Substitutions in a minibinder against a type I restriction modification specificity protein

The target was a type I restriction modification DNA specificity domain-containing protein from a termite gut metagenome.

Target sequence: MTVKIHIKEIADIQTGVYLKETPDGEVHYLQVKDFDKNALPVLSPPSIALYGKVKKYLLSDGNLLFAAKGFFNFCVVYREEWGRAVASSSFLVLNIKDTTAILPEYLNWILNRDDVCAYFRRETTGSVMPSITKVMLGEFEIDIPTMDVQRKIIAISGLQKREQVLNKEIAKLRNQLINRQIIEILKNK

Starting binder: MRRFTEKDAKIFIKMGKKAKNLQELEEVREMTIQFFIRLNPEGVPLFDFVLRQFRRIARELER

Backbone model:
Amino acid sequence: MTVKIHIKEIADIQTGVYLKETPDGEVHYLQVKDFDKNALPVLSPPSIALYGKVKKYLLSDGNLLFAAKGFFNFCVVYREEWGRAVASSSFLVLNIKDTTAILPEYLNWILNRDDVCAYFRRETTGSVMPSITKVMLGEFEIDIPTMDVQRKIIAISGLQKREQVLNKEIAKLRNQLINRQIIEILKNK
Amino acid sequence: MRRFTEKDAKIFIKMGKKAKNLQELEEVREMTIQFFIRLNPEGVPLFDFVLRQFRRIARELER
């Protein structure tokens, strides 16, 4: 049994924030560049000074960051193990109201599906500066299956992601081996 | 397969010049970086030039 619902009904959505960076920061400033092609974090050192204004924007574990500006959309789940962080204004930040009903990782899987990303791209076609608005994201409908099904989807997705990483490593090593074989052939002529 | 060209650089610099404030400029900068990364980063000197132009624009917006 599944429940169909708009994202705005299950999550609070806020725009990220513009803040000036400093070399001696205490808080990570999460920008689009801090995530690789697989939406995995490659974090820069902390670059935001911690003061009263910044404390209001600190992310909580399980917040989703949806890259809303630009030609390429993706989503990541913030984990407190990354260190204290705020998201740049290129992200919409989703805070799930009830994590016993929907897991952050499940919503993240939905928002990273190719068909969902294609949908949002069509909605911004023709714009010089494509931007997914808070309203557009909030109005998007999702299916919420049982927690058991959500956990199974997350587990399968995690295995697929690990396979993708391993395949890239194998391809890299295979290319290195082929190049060595070519060099050996040239030495024996 | 597509590299970062002079045409791309002109487009992103033009977007940067239209930014009304530092927040909008940072958003353009993030978009430019993402676009470059997707091109399997060829054209680094042009990309670096665009980033330098964004810093010049940022200083003007701070005035």

All structures and changes in binding were predicted rather than measured.

The first mutant combined L22I and E30K and was predicted to bind less strongly than the starting design. In the binder's second helix, L22 had rested against target Y18, while E30 had touched target Q31 and hydrogen-bonded to S88, S90 and the backbone of V32. The mutant could not be placed reliably on the target. Lysine cannot accept hydrogen bonds as a carboxylate does, a plausible cause, although L22I may have contributed.

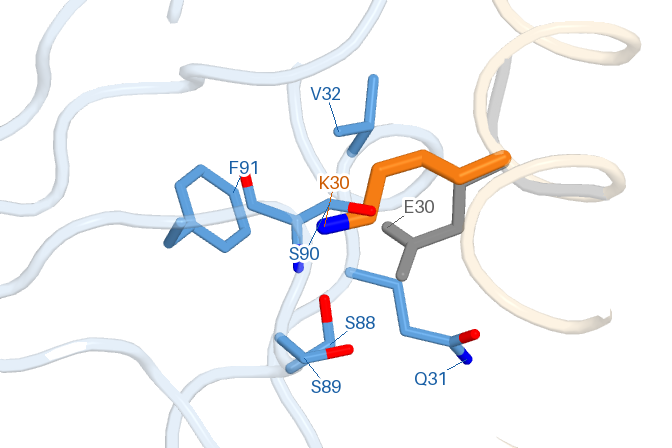
E30K, overlaid on the earlier pose near target Q31, V32, S88 and S90, with the old side chain gray, the new one orange and target residues blue. In every panel, a dashed line is a polar contact in that particular model; the text goes by what most predictions agree on, which may be fewer bonds.

Upon substitution of Q34Y and R38L, the modelled complex formed less readily. Both second-helix residues had lain against target F72, and Q34 had also touched V32 and hydrogen-bonded to the F72 backbone. With no dependable model of the new complex, neither substitution could be singled out.

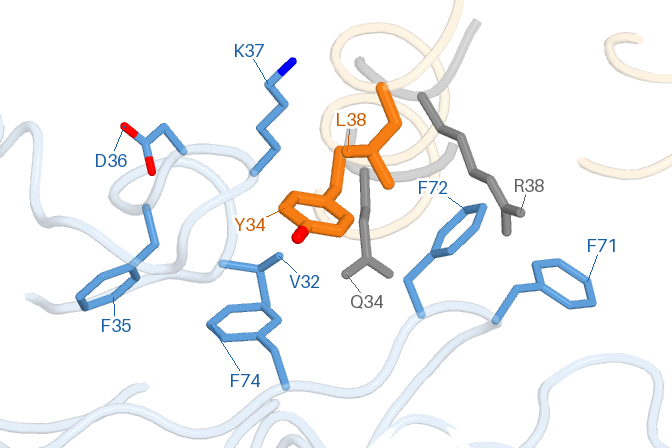
Q34Y and R38L beside target V32, F71, F72 and F74.

For the mutant bearing R29D, I37K and R38Q, binding was expected to be weaker than that of the working design, still the starting sequence. Along the second helix, R29 had only grazed target Q31, I37 had made no lasting contact, and R38 had met target F72. The mutant's position was uncertain, and these sparse contacts did not explain the loss.

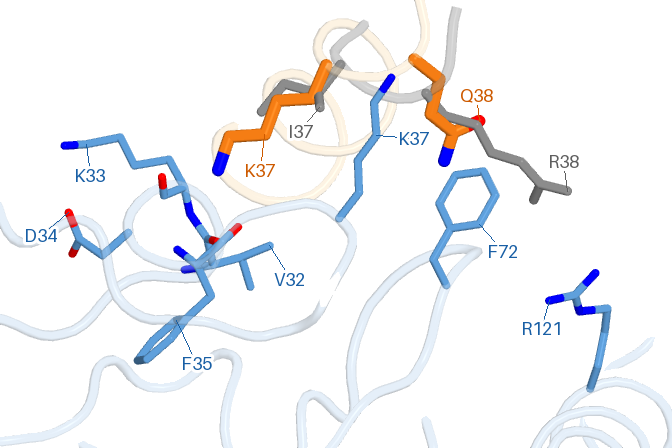
R38Q and I37K, overlaid on the earlier pose near target K33, K37 and F72.

With M15I and I33L, predicted affinity decreased. M15, in the first helix, had reached target V128, and binder I33, in the second, had leaned on target K33. Both replacements kept hydrophobic character but changed shape, which may have spoiled the fit, though no reliable pose emerged to show it.

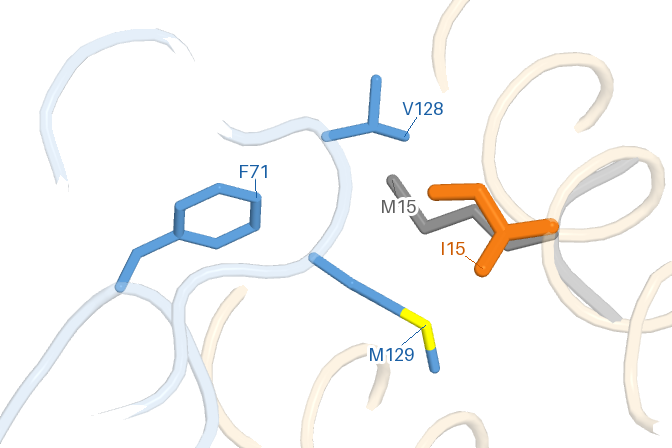
M15I, overlaid on the earlier pose near target F71, V128 and M129.

The mutant with E26S and R38Q showed better computed binding and became the working design. S26 still touched target Y18, and Q38 still touched target F72. Each substitution replaced a charged side chain with a shorter, neutral one beside an aromatic ring. This may have lowered the cost of shedding water there, but the contacts themselves offered no explanation.

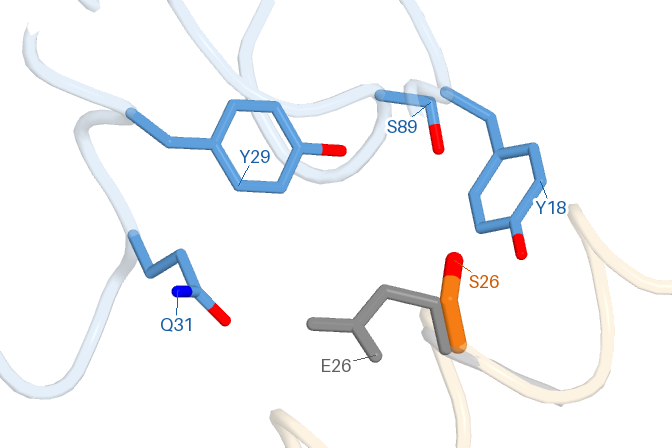
E26S near target Y18, Y29, Q31 and S89.

Edited by M31A and Q34Y, the binder was predicted to bind more strongly, and both substitutions were carried forward. Binder M31 had covered target G70, F71 and M129, whereas alanine reached only M129. Y34 retained the contacts with target V32 and F72, added F74, and hydrogen-bonded to the backbone of D36, where glutamine in the preceding model had bonded to that of F71. Binder M15 now also met target F71 and M129, and binder F35 met F72. Since Q34Y had fared poorly alongside R38L, its value apparently depended on its neighbors. The small alanine may have let the helices settle around the target's aromatic residues.

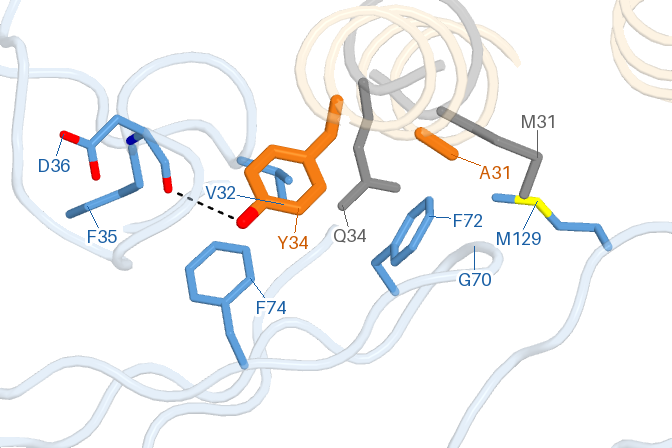
Q34Y and M31A among target V32, D36, G70, F72, F74 and M129.

Upon introduction of M1P and I37K, the modelled complex formed more readily, and this mutant became the working design. Position 1 stayed clear of the target. Binder I37 had merely brushed target K33 and K37, but the new lysine hydrogen-bonded to the K33 backbone, as suits a long, flexible donor. That bond may have helped, although I37K had also been part of an earlier, weaker mutant. Meanwhile, binder A31 lost touch with target M129, Q38 lost touch with target K37, and Y34 gave up its bond to D36.

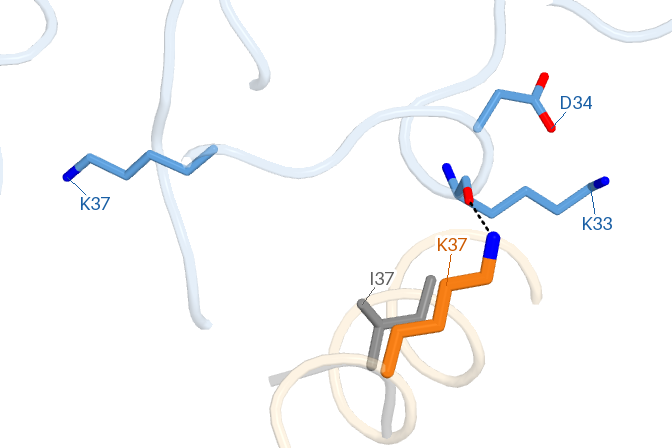
I37K beside target K33, D34 and K37.

For the F35H and A58R mutant, expected binding was on par with the working design's, and neither substitution was kept. Binder F35 had contacted target F71 and F72, while the smaller, more polar histidine reached only F72. Position 58, in the third helix, made no steady contact either way.

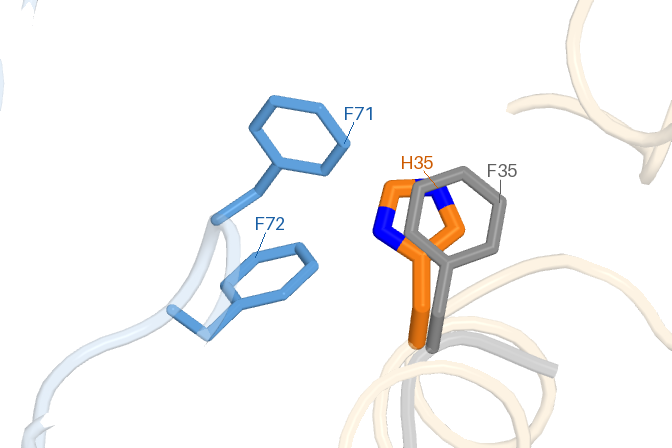
F35H beside target F71 and F72.

With Q23I and E30L, predicted affinity fell sharply, and no trustworthy pose was found. Q23, early in the second helix, had lain against target Y18 and S89. Leucine at position 30 could form none of glutamate's side-chain hydrogen bonds to target V32, S88 and S90, and probably left those polar groups poorly satisfied.

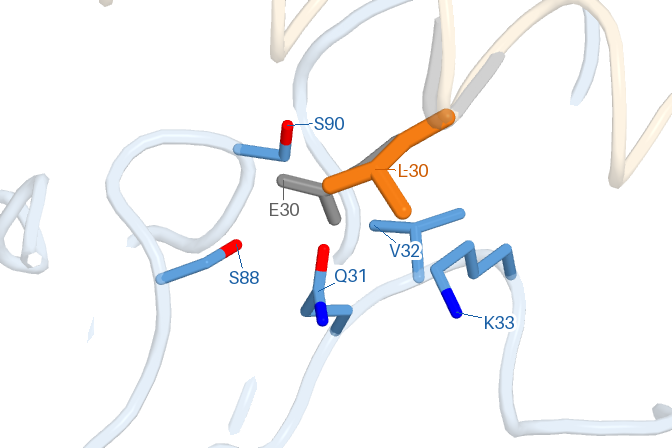
E30L, overlaid on the earlier pose near target Q31, V32, S88 and S90.

The mutant carrying S26T, E27D and E30A showed much poorer computed binding. T26 still met target Y18. D27 preserved glutamate's salt bridge to target K69 and hydrogen bond to S89, and added a bond to S90. A30, however, lost the hydrogen bonds of E30 and only skimmed target Q31, V32 and K33. Because the other positions kept their partners, removal of E30 was the likeliest cause.

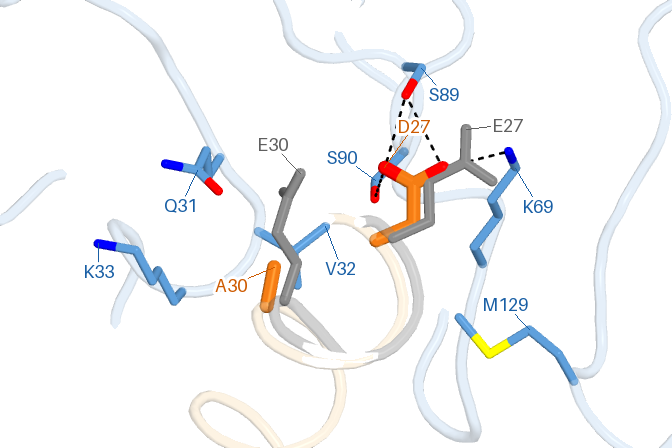
E27D and E30A near target Q31, V32, K69, S89 and S90.

Edited by K18L, E27R and E30D, the binder was predicted to bind far less strongly and had no well-defined pose. K18, in the first helix, had rested on target V128. Arginine at position 27 would put a positive charge where glutamate had paired with target K69, and aspartate at position 30 may have been too short to reach glutamate's partners. Any of these substitutions could have contributed.

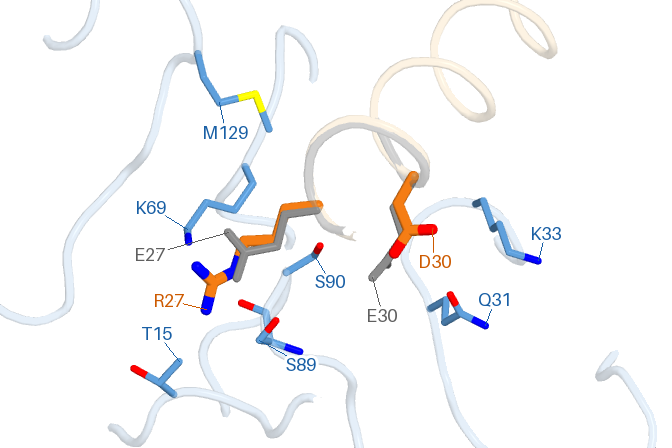
E27R and E30D, overlaid on the earlier pose near target Q31, K69, S89 and S90.

Upon substitution of I11M and K18L in the first helix, the modelled complex formed much less readily. M11 touched target F71 as isoleucine had, and L18 touched target V128 as lysine had. The contacts therefore left this large loss unexplained.

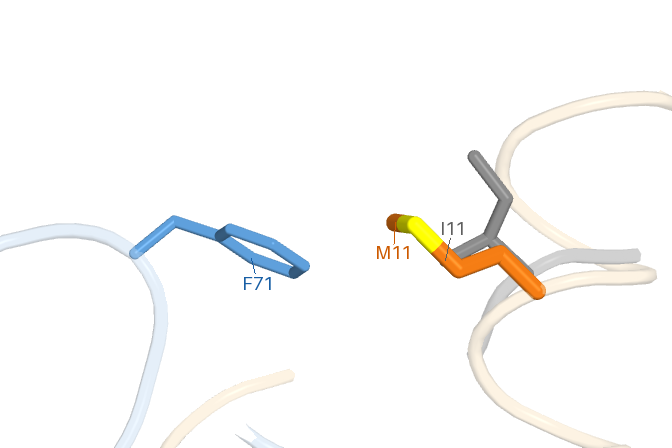
I11M beside target F71.

For the mutant with F35Y, P41G and A58R, binding was expected to be stronger than the working design's, and all three substitutions were adopted. Binder Y35 kept the contacts with target F71 and F72, consistent with a six-membered aromatic ring suiting that pair. G41, in a loop, stayed away from the target like the proline before it, and R58 just grazed target Y18. The source of the gain was not evident.

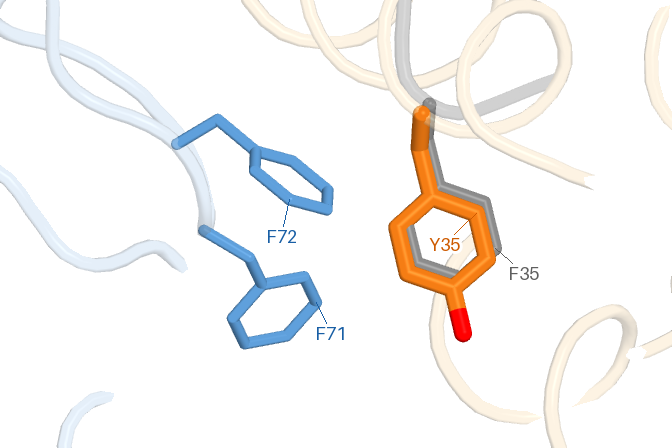
F35Y beside target F71 and F72.

With K18S and R29D, predicted affinity dropped steeply, and the binder could not be placed with confidence. Serine offered little of the aliphatic length that K18 had laid against target V128. R29 had sat near the like-charged target K33, so aspartate might have seemed attractive, yet both mutants containing R29D fared worse. Neither tested it alone.

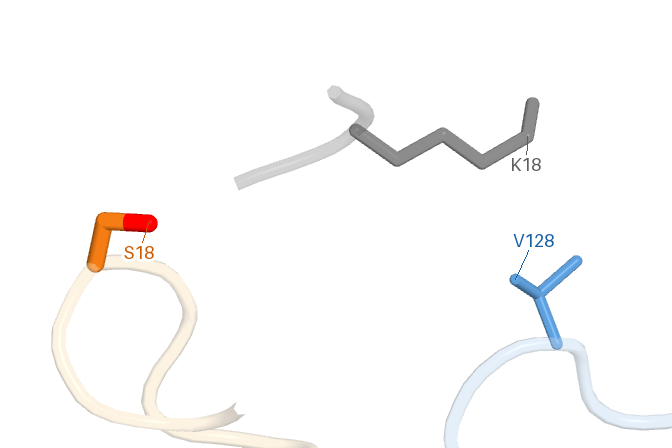
K18S, overlaid on the earlier pose near target V128.

The Q23E and R56K mutant showed essentially unchanged computed binding and was not retained. Glutamate, similar in shape to glutamine, kept the contacts with target Y18 and S89. Position 56, in the third helix, remained outside the interface.

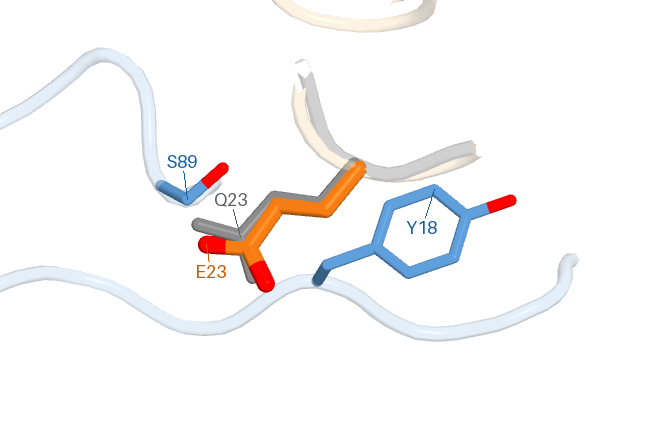
Q23E beside target Y18 and S89.

The best design overall carried M1P, E26S, M31A, Q34Y, F35Y, I37K, R38Q, P41G and A58R. It had a confidently modelled interface and was predicted to bind far better than the starting design.

Final binder: PRRFTEKDAKIFIKMGKKAKNLQELSEVREATIYYFKQLNGEGVPLFDFVLRQFRRIRRELER

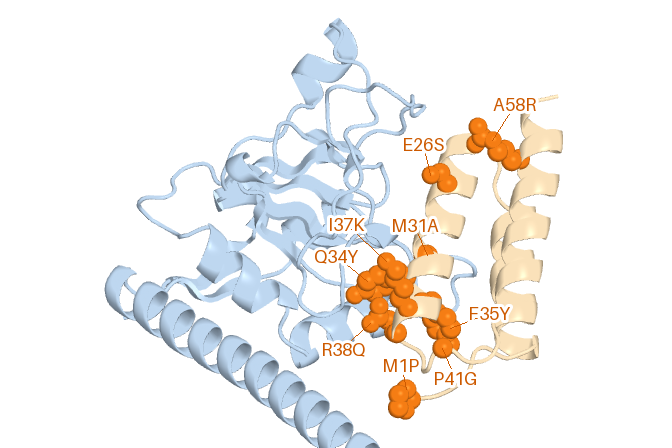
The final complex, with the target pale blue, the binder pale orange and side chains that differ from the start as orange spheres.

The predictions favored a polar anchor flanked by hydrophobic packing. Binder E30 hydrogen-bonded to target S88, S90 and the V32 backbone, while an acid at position 27 paired with target K69. Aromatic residues at binder positions 34 and 35 covered target V32, F71, F72 and F74, with a small residue at 31. Binder I11, F12 and M15 lay against target F71, and M15 and K18 against V128. Near target Y18, the favored designs had L22, glutamine or glutamate at 23, and serine at 26. They also had lysine at 37 to reach the target K33 backbone and neutral glutamine at 38 beside F72. The predictions argued most consistently against replacing E30 or K18, and also against aspartate at 29, although every such substitution was made together with others.